# Design review: a minibinder for a Citrobacter fimbrial biogenesis chaperone

Target chaperone: MKSCTTNGIVAASLSLLLSSGTAAFASANDSNGGVGLGATRLVYHESDKQISLSLRNTSAQTPFLVQSFVLSSAQTKTEDFVVTPPLFLLKTQRENLIRIMYVGPELPKDRESLFYVSSRAIPSTEKNDGGTNQLKIAVQSVIKMFWRPDNLPISISNAPAALRCSYSGSDILVDNPSPYFITLTQMKVGTQALKNEMIAPKSQHTFKVPHQVTGKLMYRTINDYGAITEELECKS

Starting 77-residue minibinder: MSKELVKKVKKKVKLSDGGKLKIKVLLYETDDESVLLEIYLKIKRNGKTEKYFIKRIYGSGKVKVEVEADGRIIKVL

This is the structural model for those sequences.
Amino acid sequence: MKSCTTNGIVAASLSLLLSSGTAAFASANDSNGGVGLGATRLVYHESDKQISLSLRNTSAQTPFLVQSFVLSSAQTKTEDFVVTPPLFLLKTQRENLIRIMYVGPELPKDRESLFYVSSRAIPSTEKNDGGTNQLKIAVQSVIKMFWRPDNLPISISNAPAALRCSYSGSDILVDNPSPYFITLTQMKVGTQALKNEMIAPKSQHTFKVPHQVTGKLMYRTINDYGAITEELECKS
Amino acid sequence: MSKELVKKVKKKVKLSDGGKLKIKVLLYETDDESVLLEIYLKIKRNGKTEKYFIKRIYGSGKVKVEVEADGRIIKVL
């Protein structure tokens, strides 16, 4: 069974064989879609009263019960934010906003703080349920949320270029002196691609490269809007 | 911007009625942290496929997947 293409195709189930005296078959039901989040990250500014995140159900057939909550940087549930609504039914092909409001204690004013927003989509059980063969697929999506103080000394747009590299053997130490979390993407050294990584404010990360790979680290970043920025060479 | 397969998970689960549930999950990521999740489920009995699902979900961020069958929850991703 081939997967359907995006949204425009509902693959019909294979023909049912329906006759007296033959084994009954459960038909295949091929559906595209589920609940998607409308952003890859969020920024919560210190001055924000609340922020919003869109959730969209792209399924034509399945409504979802959606549970949303905020995680700490250790990825454990926190009460430092209030999410409204924390639980709701998202009907087929509908979009809804959740609202996120900070209610926690004072956070550091000299750097970003990291949180995550999680949404867990649980399918409705109202479709044709066949006893012991009922299957439900729950999908949880987790995105970054940066709590950003006002009045940081460097603008976010200048932070990617502030990274500095030190090279030692097969190690590349990348220092982030800025007050922002920096998400690195499309990294390479010579022809060797490196995986995405995020470096915390005022922190360092070491990448290992094969010993035969030479060259400067080249990188791009992901900005507040989820866009990939221009390529930079990491300076020493 | 191309999607890359970053994780493939397969699980097989014997159902209480003797059937076999096969689960396959493919996670594709793009460089901007958007994702495509493909989920394939199949129930087979006596060599015949009795139930087959394909789901494709476009999304963002880190993804976790659970399947409930026979009243059991199976963590897949």

In the starting model, the binder's fifth strand pairs with the target strand running from Lys136 to Val142. Nonpolar binder side chains cover target Leu135, Ile137 and Val139, while the binder's acidic stretch from Asp31 to Glu33 reaches target Arg41, Lys144, Thr185 and Ile228. All structures and effects on binding here are computed predictions, not measurements. Below, residues belong to the binder unless marked as the target's.

## Candidate 1

Glu33Val with Ala69Met is predicted to be very harmful relative to the start. Glu33 forms salt bridges with target Arg41 and Lys144, whereas valine only rests against target Ile228. Met69 reaches target Leu135, but the binder shifts and Asp31 loses hydrogen bonds. The missing charge pairing is the likeliest cause.

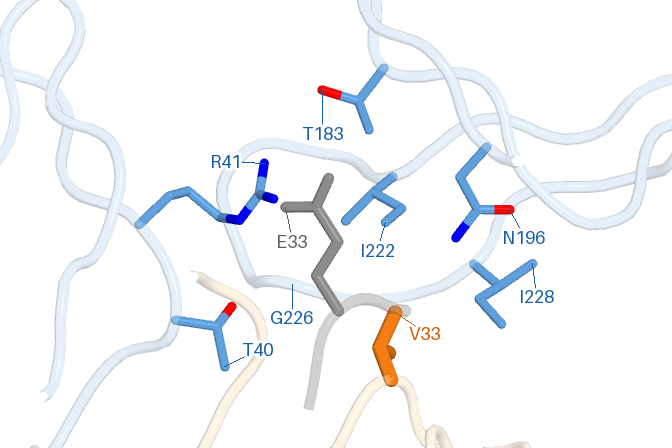
Glu33Val near target Arg41, Ile222 and Ile228, with the old side chain gray, the new one orange and target residues blue. Throughout, dashed lines are the polar contacts of just the one model drawn; the text counts only contacts that most of the models share.

## Candidate 2

Lys62Arg with Glu68Gln is predicted to be harmless but no improvement, so the start stays. These positions bond to target Val142 and Lys136 through the backbone, which the new side chains leave intact.

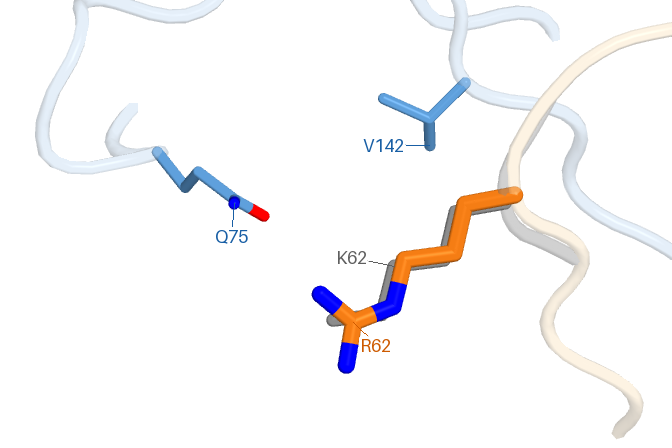
Lys62Arg beside target Gln75 and Val142.

## Candidate 3

Asp31Arg with Lys51Thr underperforms the start in silico. Arg31 keeps the backbone bonds to target Thr185 and Asn196 but drops the hydrogen bond to target Gln186. Lys51 only grazes the target to begin with, so position 31 seems the likelier source of the loss.

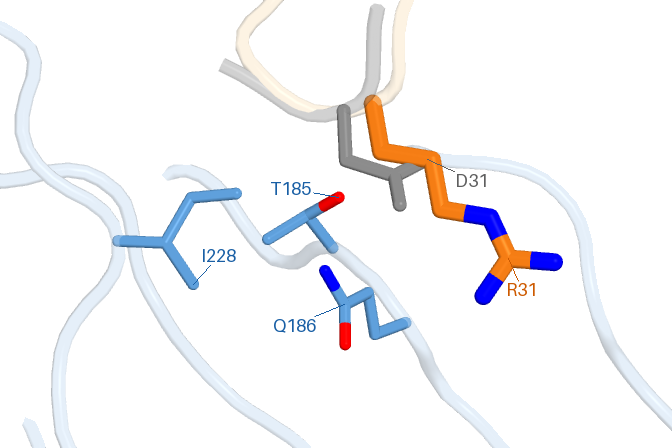
Asp31Arg beside target Thr185, Gln186 and Ile228.

## Candidate 4

Lys51Gln with Gly61Arg gives a large predicted loss. Gly61 sits in a loop close to target Val142 and Ile143. Arginine makes no firm contact there, the binder moves, and hydrogen bonds to target Asn133 and Asn196 disappear. The loop may need glycine's small size or backbone freedom.

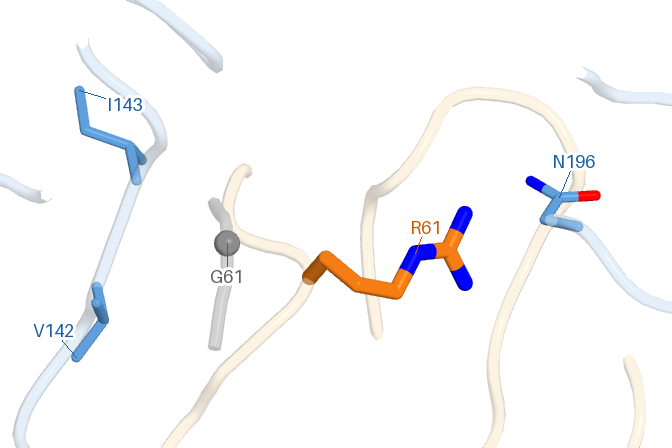
Gly61Arg near target Val142, Ile143 and Asn196.

## Candidate 5

Leu21Tyr, Lys64Tyr and Glu68Trp together outperform the start in silico, giving the best design so far. On the pairing strand, Tyr64 and Trp68 keep their backbone bonds and add packing, Tyr64 against target Val142 and Trp68 against target Ile122 and Lys136. Tyr21 covers target Leu135 as leucine does. The binder resettles, bringing Val67 onto that same leucine and taking Leu41 off target Ile137. The rings plausibly bury more nonpolar surface, though their separate contributions are unknown.

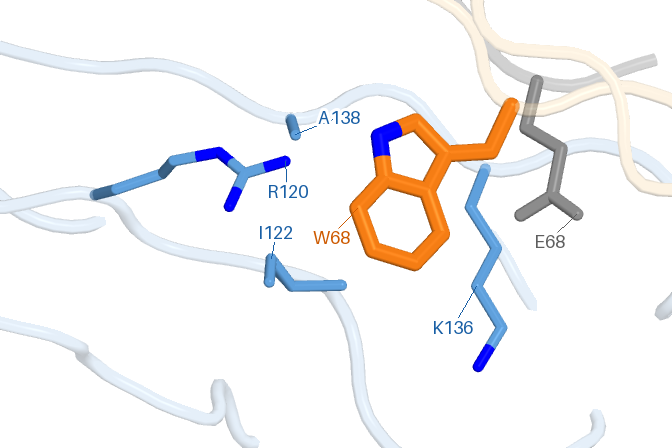
Glu68Trp among target Arg120, Ile122, Lys136 and Ala138.

## Candidate 6

Adding Lys55Leu and Val63Ile is predicted to be helpful, and both are carried forward. On the pairing strand, the longer Ile63 sits against target Ser141, which valine hardly reaches. Leu55, in the fourth strand, loosens the contact with target Asn32, while Ile57 regains target Val139. A snugger fit may explain the gain, but neither substitution is tested alone.

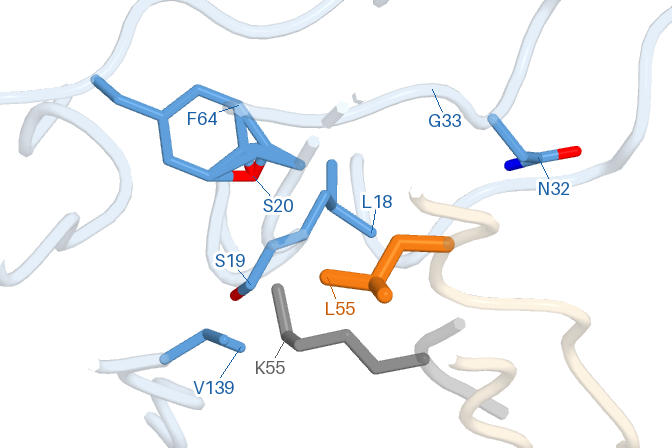
Lys55Leu near target Asn32, Gly33 and Val139.

## Candidate 7

With Ile57Lys, Tyr58Phe and Trp68Glu, the design is less likely to bind, by the model, than candidate 6. Lys57 gains a hydrogen bond to the backbone of target Val35 but leaves target Val139. Glu68 gives up the packing against target Ile122 and Lys136, and position 58 stays peripheral. The lost nonpolar contact probably outweighs the new bond.

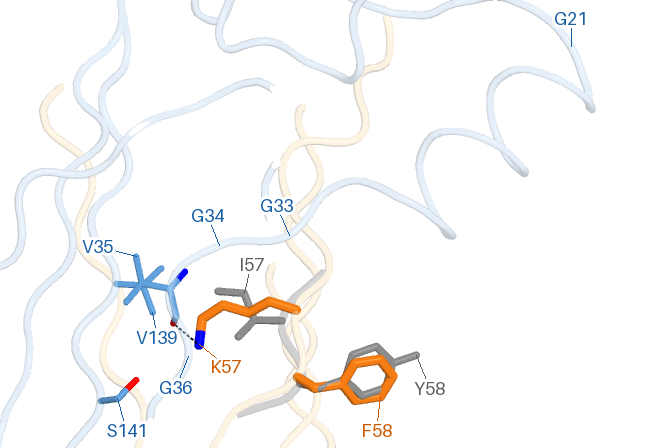
Ile57Lys and Tyr58Phe near target Gly34, Val35, Gly36 and Val139.

## Candidate 8

Ser16Met with Glu66Arg is predicted to be very harmful, and no reliable complex emerges. In the best design so far, Ser16 merely brushes target Asn133, while Glu66 pairs with the backbone of target Ala138. Glu66 also forms a salt bridge with target Arg120 in the starting model, so arginine here may be repelled.

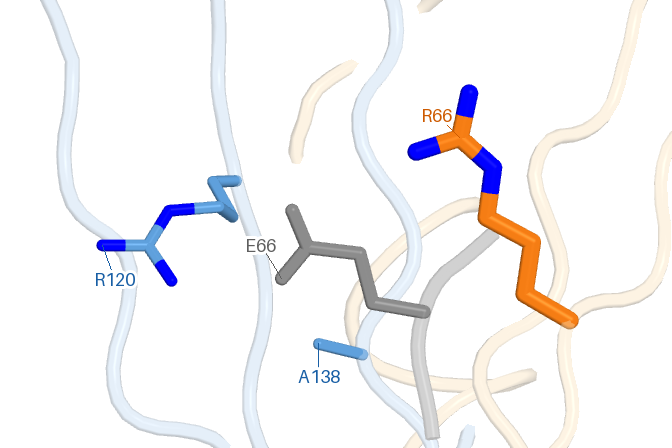
Glu66Arg, overlaid on the earlier design's pose, near target Arg120 and Ala138.

## Candidate 9

Leu55His, Lys62Thr and Asp70His bring a predicted loss. His55 bonds to the backbone of target Gly33 and touches target Phe64, Thr62 keeps the strand pairing, and His70 trades target Asn133 for Gln134. Phe53 stops packing against target Asn32, but the contacts do not clearly explain the result.

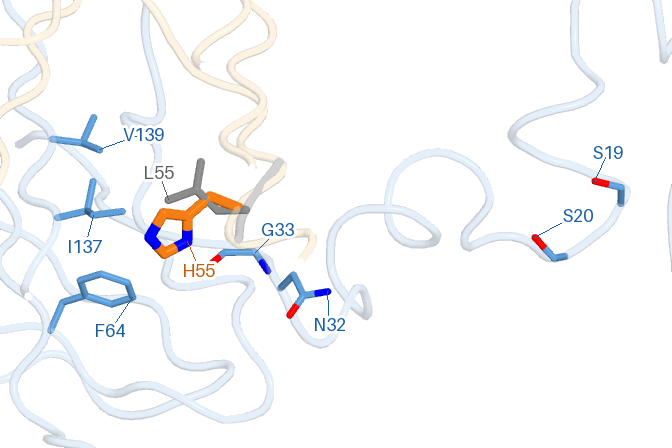
Leu55His near target Asn32, Gly33 and Phe64.

## Candidate 10

Tyr52Phe, Arg56His and Gly61Phe underperform severely in silico, leaving the binder's placement uncertain. Beforehand, Tyr52 has no stable target contact and Arg56 bonds backbone to backbone with target Asn32. Crowding at position 61 would agree with candidate 4, though His56 may contribute.

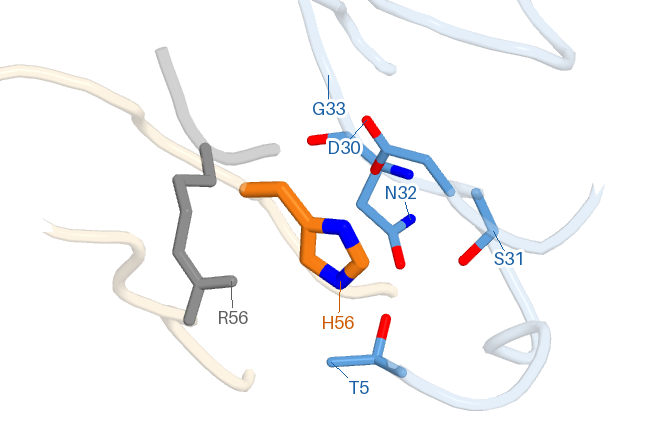
Arg56His, overlaid on the earlier design's pose, near target Ser31, Asn32 and Gly33.

## Candidate 11

Leu15Ser, Gly61Ile and Glu66Ile make binding far less likely, by the model, with no dependable structure to inspect. Any could be responsible: serine removes a first-strand leucine that covers target Leu135, Ile61 adds bulk to the glycine loop, and Ile66 removes the acid near target Arg120.

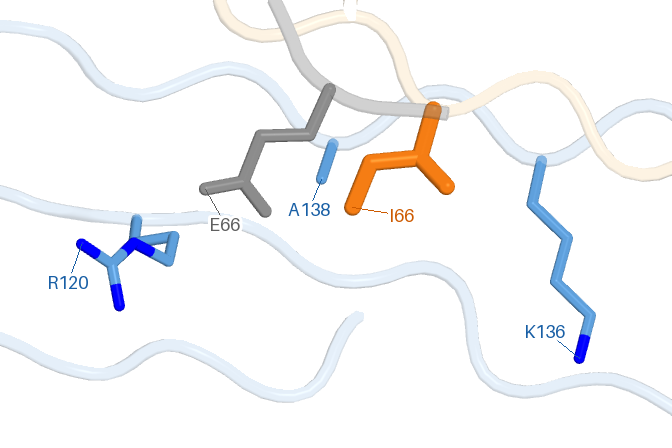
Glu66Ile near target Arg120, Lys136 and Ala138.

## Candidate 12

Asp31Gln with Glu33Arg is predicted to be harmful. Gln31 lets go of target Thr185, Gln186 and Asn196. Arg33 cannot pair with the positively charged target Arg41 and Lys144, and lies against target Ile228 instead. With candidates 1 and 3, this suggests that the patch prefers acidic partners.

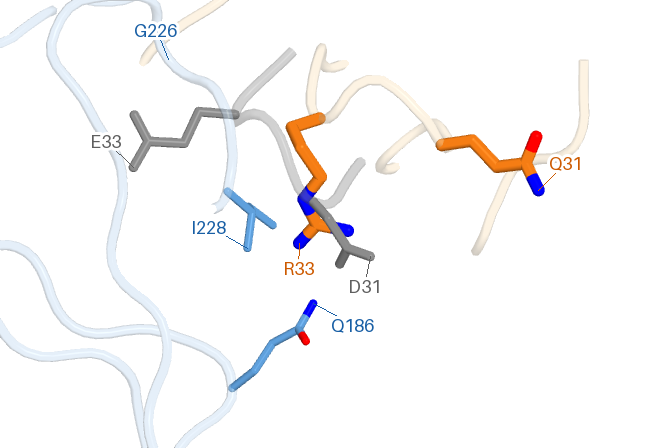
Glu33Arg and Asp31Gln near target Gln186, Gly226 and Ile228, with the old binder overlaid on the new pose.

## Candidate 13

Ile54Gln, Tyr64Leu and Trp68Glu underperform the best design so far in silico. Strand pairing survives, but Leu64 misses target Val142 and Glu68 no longer covers target Ile122 and Lys136. Position 54 is marginal either way, and Leu15, Phe53 and Ile57 lose packing as the binder shifts. The result supports a role for the aromatic side chains.

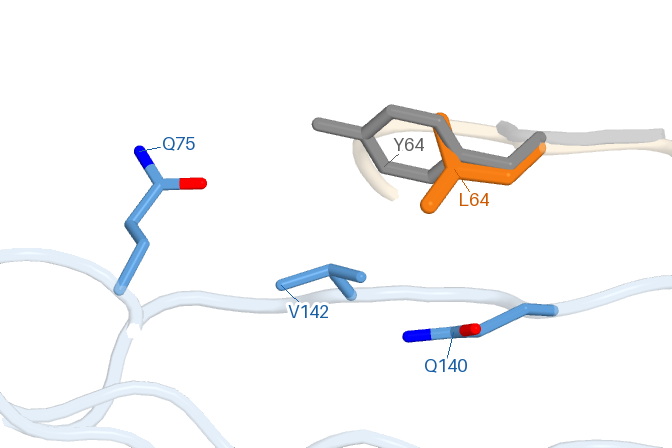
Tyr64Leu beside target Gln75, Gln140 and Val142.

## Candidate 14

Ser16Thr, Ile43Met and Tyr64Ser produce a large predicted loss and no trustworthy complex. Ser16 and Ile43 have little or no target contact beforehand, whereas Tyr64 lies across target Gln140 and Val142. Removing that ring is the most evident explanation, although effects on the binder's own fold are possible.

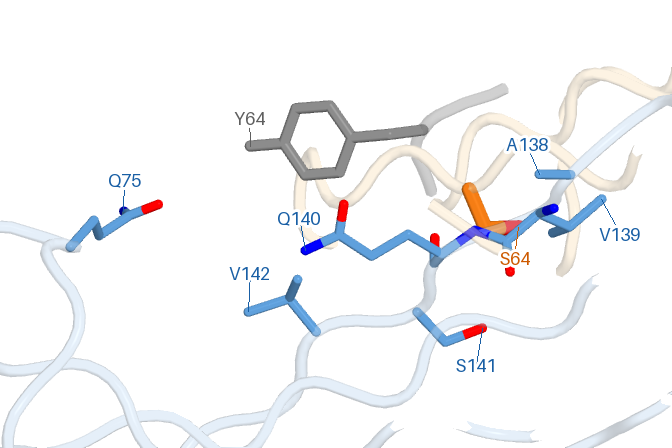
Tyr64Ser, overlaid on the earlier design's pose, near target Gln140, Ser141 and Val142.

## Candidate 15

Asp32Glu with Phe53Leu is predicted to be neutral and is not kept. The longer Glu32 hydrogen-bonds to target Thr185 and Asn196, while Asp31 loses its bonds to target Thr185 and Gln186, so the changes may cancel. Leu53 preserves phenylalanine's contacts with target Asn32.

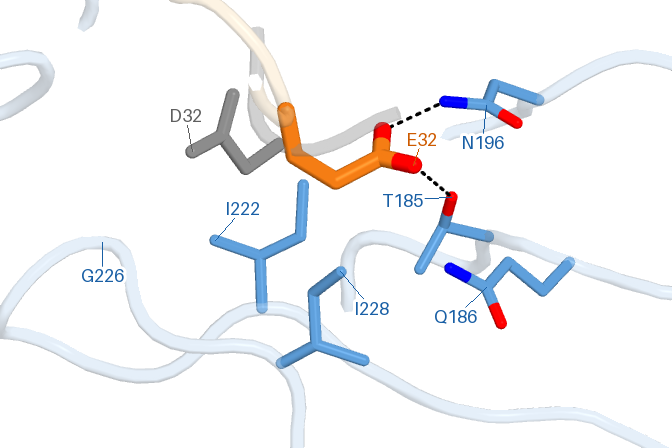
Asp32Glu among target Thr185, Asn196, Ile222 and Ile228.

## Candidate 16

Ile43Leu, Tyr52Ser and Gly61Tyr are predicted to be very harmful, and the binder cannot be placed with confidence. Neither Ile43 nor Tyr52 holds a target contact beforehand, so suspicion again falls on a bulky replacement for Gly61.

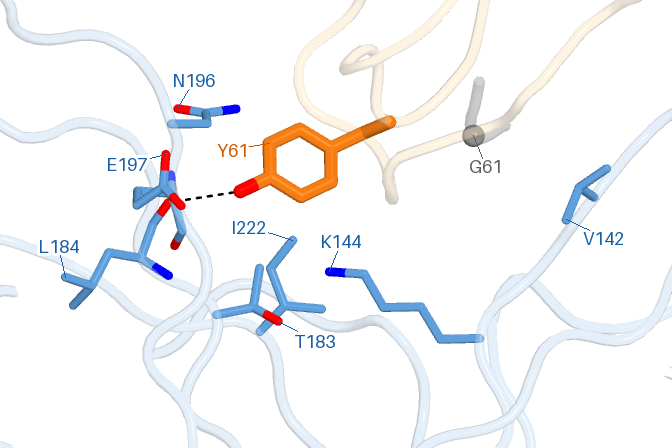
Gly61Tyr near target Val142, Lys144, Thr183 and Asn196.

## The final design

Candidate 6 is the best overall. It carries Leu21Tyr, Lys55Leu, Val63Ile, Lys64Tyr and Glu68Trp, outperforms the start in silico and has a confidently predicted interface.

Final sequence: MSKELVKKVKKKVKLSDGGKYKIKVLLYETDDESVLLEIYLKIKRNGKTEKYFILRIYGSGKIYVEVWADGRIIKVL

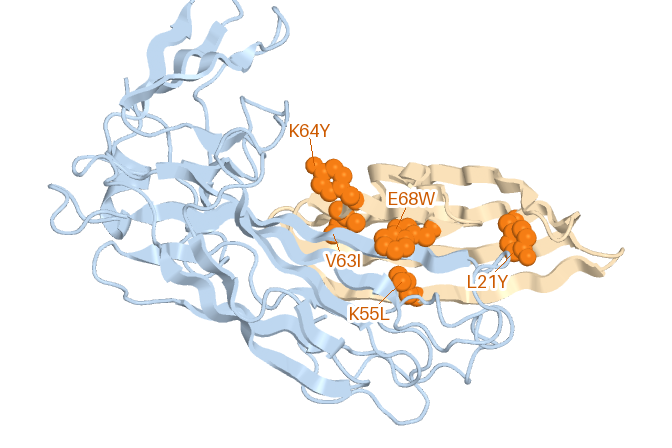
The final complex, with the target pale blue, the binder pale orange and side chains that differ from the start as orange spheres.

## What this target wants

The predictions favor a binder strand whose positions 62, 64, 66 and 68 pair with the backbone of target Val142, Gln140, Ala138 and Lys136. Aromatic side chains at 64 and 68 appear to reinforce it by covering target Val142 and Ile122, with Ile63 fitting against target Ser141. They also favor largely nonpolar cover for the same target strand: Leu15, Tyr21 and Val67 on target Leu135, Ile39 on target Ile137, and Leu37 and Ile57 on target Val139.

At the polar patch, the predictions favor Glu33 facing target Arg41 and Lys144, and Asp31 bonding to target Thr185, Gln186 and Asn196. They argue against replacing Gly61 with a bulky residue, removing or reversing the negative charge at 31, 33 or 66, and shrinking the rings at 64 or 68. Every candidate combines substitutions, so these preferences for individual positions remain inferences.